User: What surface does this minibinder cover? The target is a transposase IS204/IS1001/IS1096/IS1165 DDE domain-containing protein from Bacteroidota.

Target sequence: MDNNNTSTQTIANLYGLDGKKLQRQYRDYLSEFKDWEYLEQSTKWLVYPQNIGKRLSIDEIALSQGELYTVVTNKKAKGRAGSIVAIISGTKSEEVIKYLKKIPEGKRRLVEEITLVMAGGMKLIAKKSFPRAVQVIDRFHVQQLASDTVQDIRVKYRWQALELENEAIKTAKNNNYQYLAEVFSNGDTRKQLLARSRYLLFKSPDKWTSSQKERAGILFKQYPMIKDQS

Starting binder, 86 residues: SLERVERFKKSAKLQFIAFLLELMHNGGSSEEMRKFYREYKKMMRKAEKTFLKKGSDNPDEIRDLFNHLLDWMDEEYAIFIDDREE

Expert: It covers a largely hydrophobic patch of strands, with the loops and helices around it. Binder helix 1 crosses target Leu46, Tyr69, Val71 and Ile87 and reaches the Gly82 to Ile84 loop. Helix 2 lies by target Tyr26 and Phe33, and helix 3 runs past target Ser64 toward Arg158, Arg198 and Tyr199. All structures and outcomes here are computed predictions, not measurements.

User: What do H68R and D83K do to the starting design?

Expert: They make a better predicted binder, which becomes the current lead. In helix 3, Arg68 gives up the histidine's hydrogen bond to target Gln65. Asp83 had a salt bridge to target Lys203, a hydrogen bond to Gln212 and contact with Tyr199; in a shifted pose, Lys83 rests against target Leu145. These changes do not explain the gain, and neither swap can be credited alone.

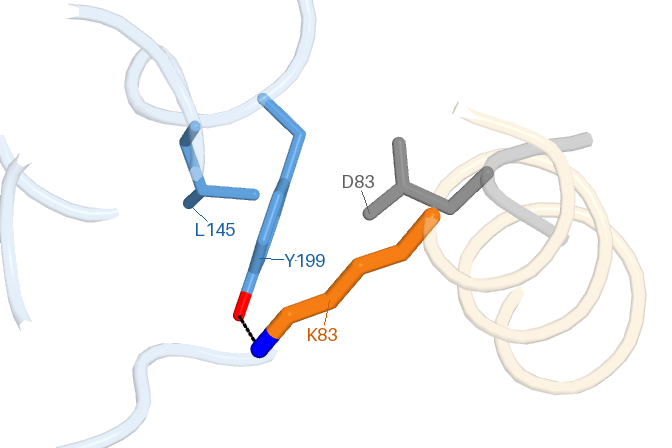
D83K near target Leu145 and Tyr199, with the old binder overlaid on the new pose, the old side chain gray, the new one orange and target residues blue. Here and below, any dashes link polar atoms that lie close in one sampled model; the text goes by what most predictions agree on, which may be fewer bonds.

User: How about R4Y, L14R and E76P?

Expert: This mutant is a far poorer predicted binder, with no reliable placement on the target. In the current lead, binder Arg4 touches target Phe33, binder Leu14 nestles among target Trp45, Leu46, Tyr69 and Ile87, and binder Glu76 hydrogen-bonds to target Ser64. A charge in that hydrophobic pocket or a proline disrupting helix 3 could be responsible.

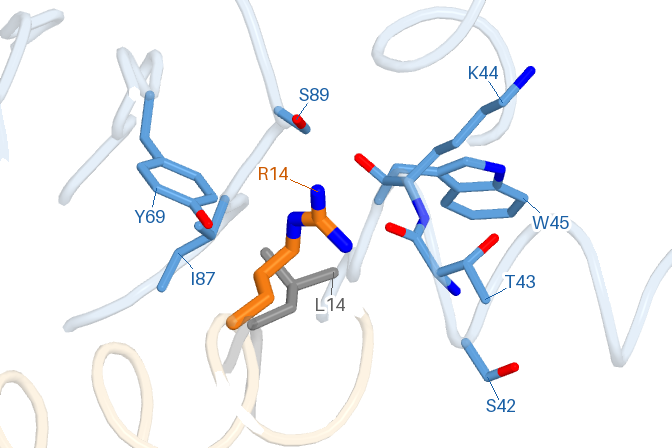
L14R laid onto the earlier pose, among target Lys44, Trp45, Tyr69 and Ile87.

User: And E22F with E32Q?

Expert: The result is a poorer predicted binder. Binder Glu22 hydrogen-bonds to the backbone of target Gly82, Ser83 and Ile84. A phenyl ring cannot do that, and it meets target Leu14 as the pose moves. Binder position 32 has no stable contact before or after, so the lost loop bonds are the likelier cause.

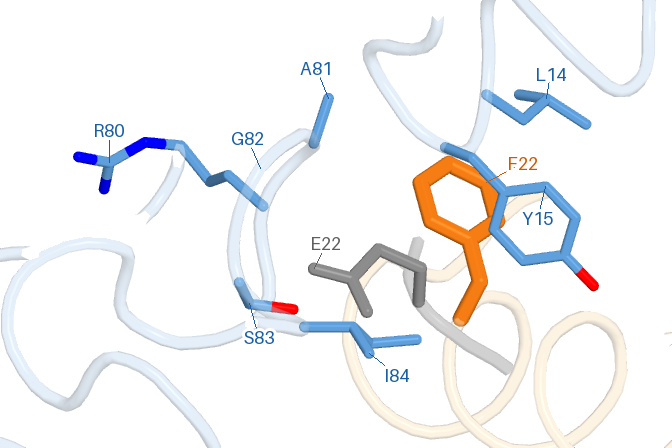
E22F beside target Leu14, Tyr15 and Gly82 to Ile84.

User: What happens with F8M and L21K?

Expert: They give a much poorer predicted binder, whose pose is uncertain. In the current lead, binder Phe8 leans on target Tyr26 and Tyr29, and binder Leu21 on target Val71 and Ile84. Burying lysine against those aliphatic side chains is probably costly, though losing the aromatic ring may contribute.

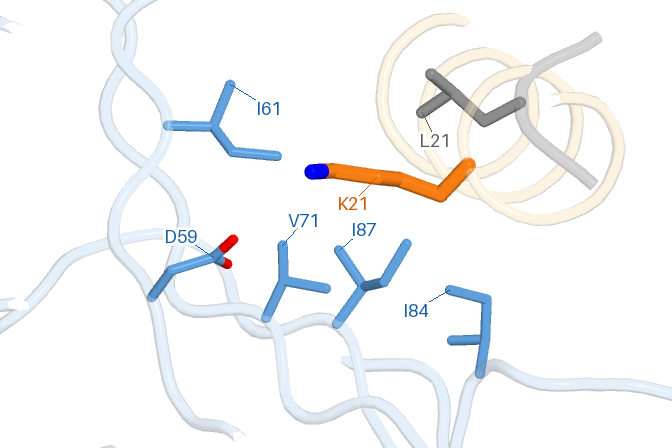
L21K with target Ile61, Val71, Ile84 and Ile87.

User: What about R7D, D74E and A78Y?

Expert: This is a better predicted binder, and all three swaps carry forward. Binder position 7 moves from target Leu39 to Thr43. In helix 3, previously unengaged positions find partners: Glu74 forms a salt bridge with target Arg158, and Tyr78 lies against target Arg198. Longer side chains plausibly help reach this basic surface, but their separate effects are unknown.

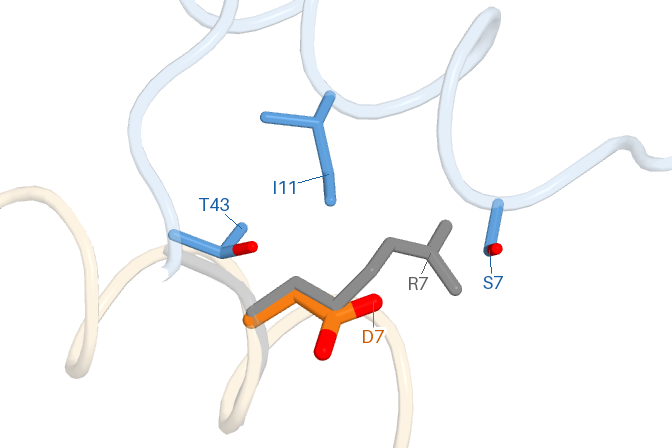
R7D near target Ser7, Ile11 and Thr43, with the old binder overlaid on the new pose.

User: How do L14R and E22Y fare?

Expert: The pair makes a far poorer predicted binder. Binder Arg14 leaves the pocket that leucine filled and hydrogen-bonds to the backbone of target Thr43. Binder Tyr22 still touches target Ile84 but loses glutamate's loop bonds. The pose shifts, and helix 1 seems to be loosened at both sites.

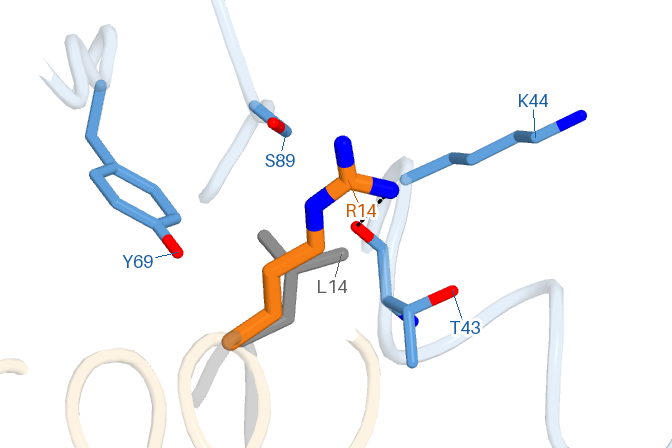
L14R near target Thr43, Lys44 and Tyr69, with the old binder overlaid on the new pose.

User: And F8L, S11N and L21V?

Expert: That mutant is a poorer predicted binder. Binder Leu8 reaches target Tyr26 and Leu30, whereas Phe8 has no steady partner in the current lead. Binder Asn11 keeps serine's bond to the target Ser42 backbone and adds one to Tyr26. However, binder Val21 retains target Ile84 but loses Val71, and binder Leu14 slips off target Ile87. A looser hydrophobic fit may outweigh the additions.

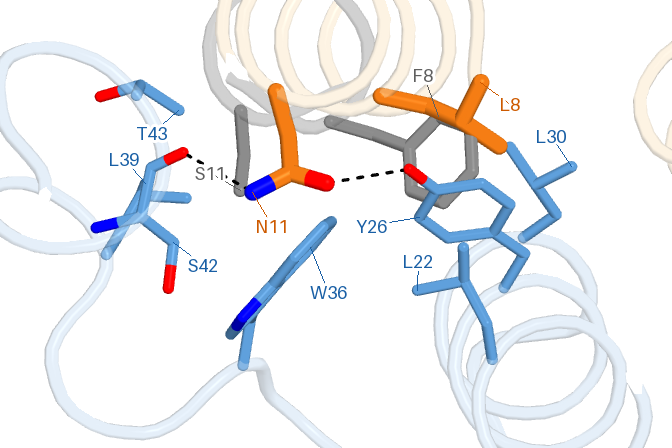
S11N and F8L with target Tyr26, Leu30, Trp36 and Ser42.

User: What comes of E22Q with R68E?

Expert: A poorer predicted binder. Binder Gln22 stays against target Ile84 but loses the loop hydrogen bonds despite its similar size, suggesting that the carboxylate matters. Binder Arg68, which pairs with target Glu163 in the current lead, becomes a glutamate that only grazes target Leu162 and Asn166. Either loss could contribute.

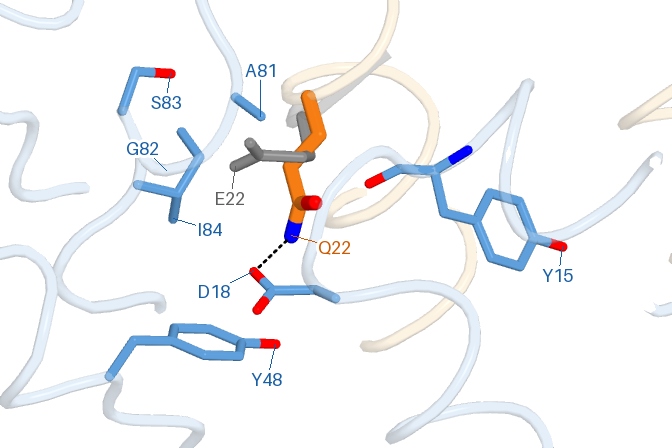
E22Q beside target Tyr15, Gly82, Ser83 and Ile84.

User: What does Q15R do?

Expert: It yields a better predicted binder and becomes the current lead. Both glutamine and arginine at this helix 1 position touch target Leu46. The pose shifts, costing binder Glu22 and Asn26 their bonds to the backbone of target Gly82 and Arg80, respectively. The gain belongs to this swap, but the contacts leave it unexplained.

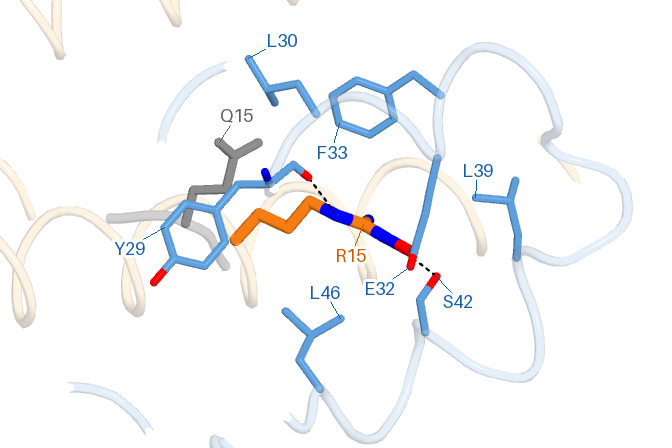
Q15R with target Tyr29, Phe33 and Leu46.

User: How about F8Y and E22L?

Expert: Together they make a much poorer predicted binder. Binder position 8 moves from target Phe33 to Tyr29 and Leu30. Binder Leu22 touches target Leu14, Tyr15, Ser83 and Ile84, but cannot accept the loop's backbone hydrogen bonds. Added hydrophobic contact apparently does not replace them, and binder Leu21 also loses target Ile84.

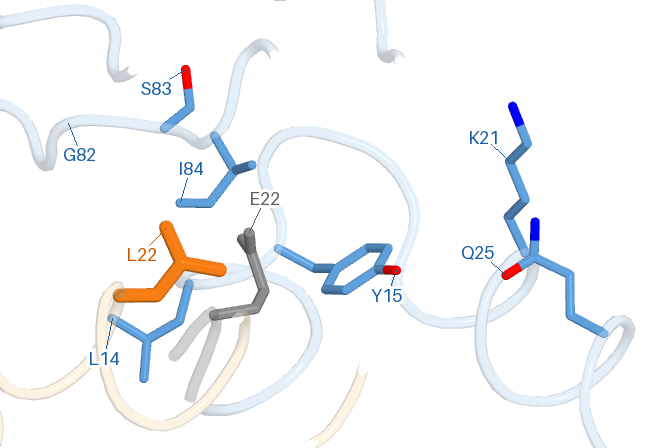
E22L among target Leu14, Tyr15, Ser83 and Ile84.

User: And M43L?

Expert: Predicted binding is about the same, so the current lead stays. Met43 in helix 2 touches target Tyr26, while leucine finds no lasting partner. That contact appears to contribute little.

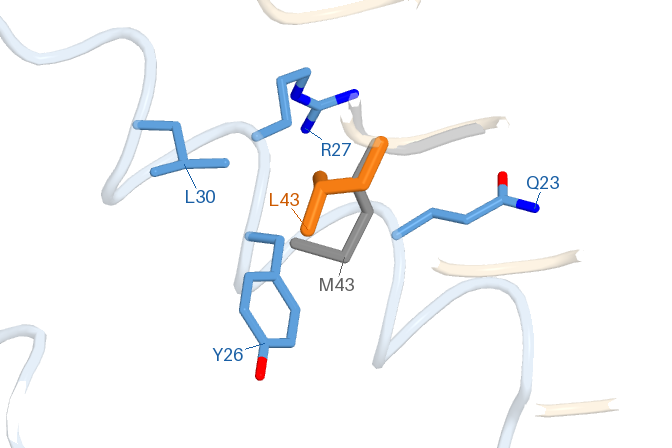
M43L near target Tyr26 and Leu30, with the old binder overlaid on the new pose.

User: What about M43H with I79F?

Expert: This mutant is a better predicted binder, and both swaps are kept. Binder position 43 trades target Tyr26 for Leu30. Where binder Ile79 only brushed target Ser64, Phe79 lies against target Arg198, Tyr199 and Phe202. In the adjusted pose, binder Glu76 also pairs with target Arg198. The ring's fit among aromatic neighbours is a plausible cause, although it is not isolated.

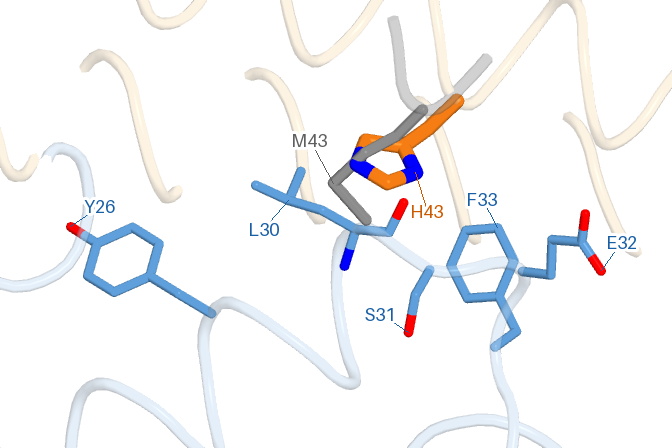
M43H with target Tyr26, Leu30 and Phe33.

User: How do L21A, E22K and K83P fare?

Expert: They produce a far poorer predicted binder. Binder Ala21 keeps target Val71 but no longer reaches Ile84, and binder Lys22 loses glutamate's bonds to the loop backbone. Binder position 83 moves from target Tyr199 to Arg196, with a proline that may distort the end of helix 3. Any of the three could hurt.

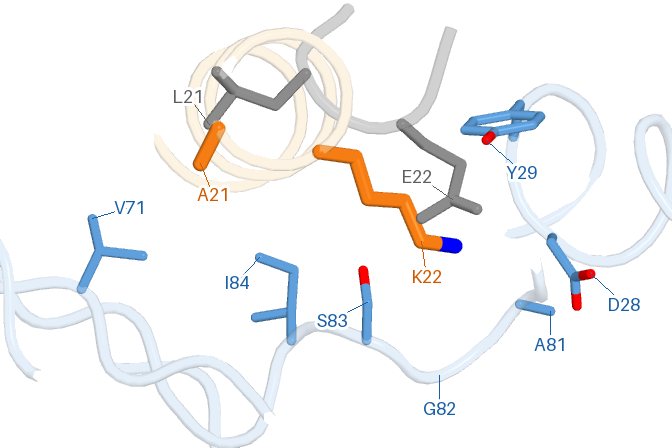
E22K and L21A beside target Val71 and Gly82 to Ile84.

User: What does Y78W do?

Expert: It gives a comparable predicted binder, so Tyr78 stays. Either ring on helix 3 rests against target Arg196, and the larger one seems to add nothing useful.

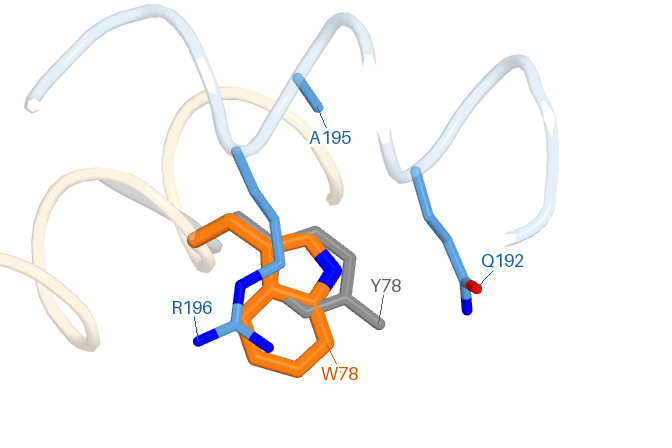
Y78W with target Gln192, Ala195 and Arg196.

User: And H43L with K46R?

Expert: The outcome is a poorer predicted binder. In helix 2, position 43 exchanges target Leu30 for Phe33, and Arg46 merely skims target Asn4, where lysine had no stable contact. Elsewhere, binder Leu21 loses target Ile84 and binder His25 loses target Thr73. Those indirect losses may matter, but the local contacts offer no clear reason.

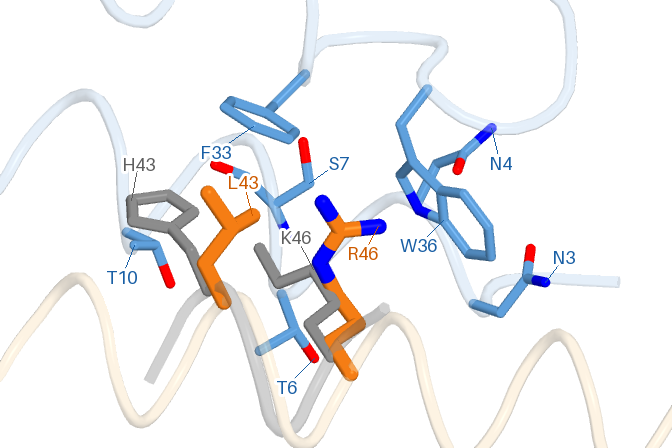
H43L and K46R near target Asn4, Ser7 and Phe33.

User: What happens with E32D?

Expert: Predicted binding is essentially unchanged, and the swap is not kept. Binder Asp32 preserves glutamate's contact with target Leu14 and adds Tyr15. This helix 2 position appears to tolerate a shorter acid.

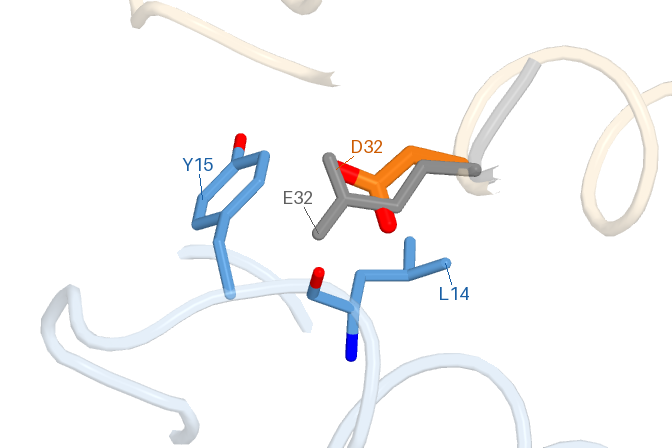
E32D beside target Leu14 and Tyr15.

User: How about I17L and E75K?

Expert: That pair is a poorer predicted binder. Binder Leu17 meets the same target residues as isoleucine: Leu63, Tyr69 and Ile87. Binder Glu75, however, has salt bridges to target Arg154 and Arg158, and lysine abandons them for contact with target Gln65 as the pose shifts. Charge repulsion is the likely explanation.

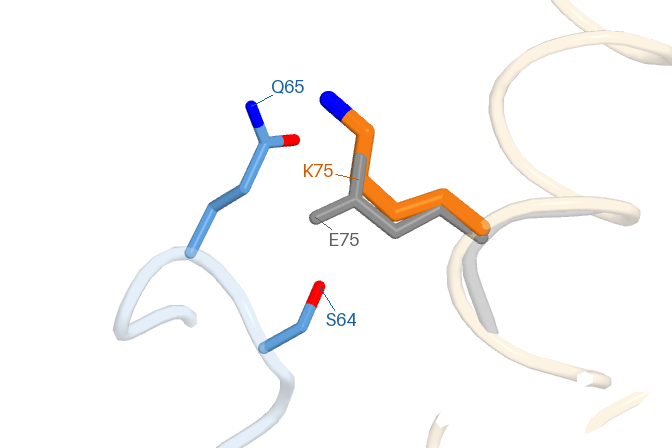
E75K near target Ser64 and Gln65, with the old binder overlaid on the new pose.

User: What does E75R do?

Expert: It makes a poorer predicted binder. Binder Arg75 also loses the salt bridges and settles by target Gln65, while binder Lys13 loses its pairing with target Glu67. Because this swap comes alone, it supports the inference that the target's arginines favor an acid here.

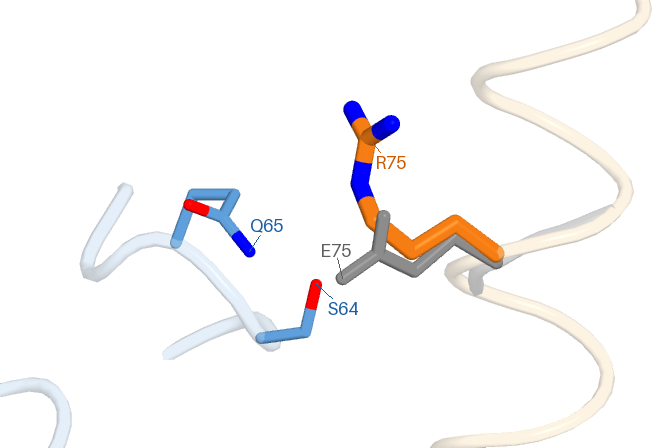
E75R near target Ser64 and Gln65, with the old binder overlaid on the new pose.

User: Which design is best overall?

Expert: The current lead, carrying R7D, Q15R, M43H, H68R, D74E, A78Y, I79F and D83K. It is a far better predicted binder than the start, with a confidently modelled interface.

Final sequence: SLERVEDFKKSAKLRFIAFLLELMHNGGSSEEMRKFYREYKKHMRKAEKTFLKKGSDNPDEIRDLFNRLLDWMEEEYYFFIDKREE

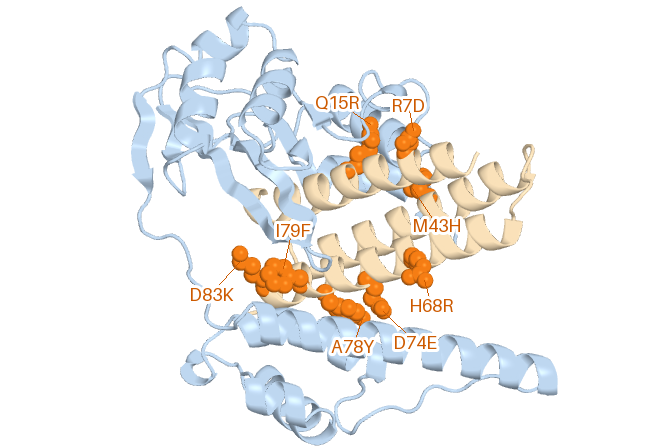
The whole final complex, with the target pale blue, the binder pale orange and side chains that differ from the start as orange spheres.

User: What does this target want from a binder?

Expert: Along helix 1, the predictions favor hydrophobic side chains against the target's strands: binder Leu14 in the pocket around target Tyr69 and Ile87, binder Ile17 beside it, and binder Leu21 spanning target Val71 and Ile84. They also favor binder Glu22 bonded to the backbone of target Ser83 and Ile84.

Along helix 3, they favor acids facing the target's arginines, most clearly Glu75, with Glu74 and Glu76 alongside. An aromatic ring at binder position 79 appears to suit target Tyr199 and Phe202. Elsewhere on the binder, Arg15 improves predicted binding for unclear reasons, while the conservative single swaps at 32, 43 and 78 change little.

The predictions argue against a positive charge at binder position 75. They also disfavor charging position 14, charging or shrinking 21, replacing Glu22 and putting proline in helix 3, though those cautions all come from mutants with several swaps.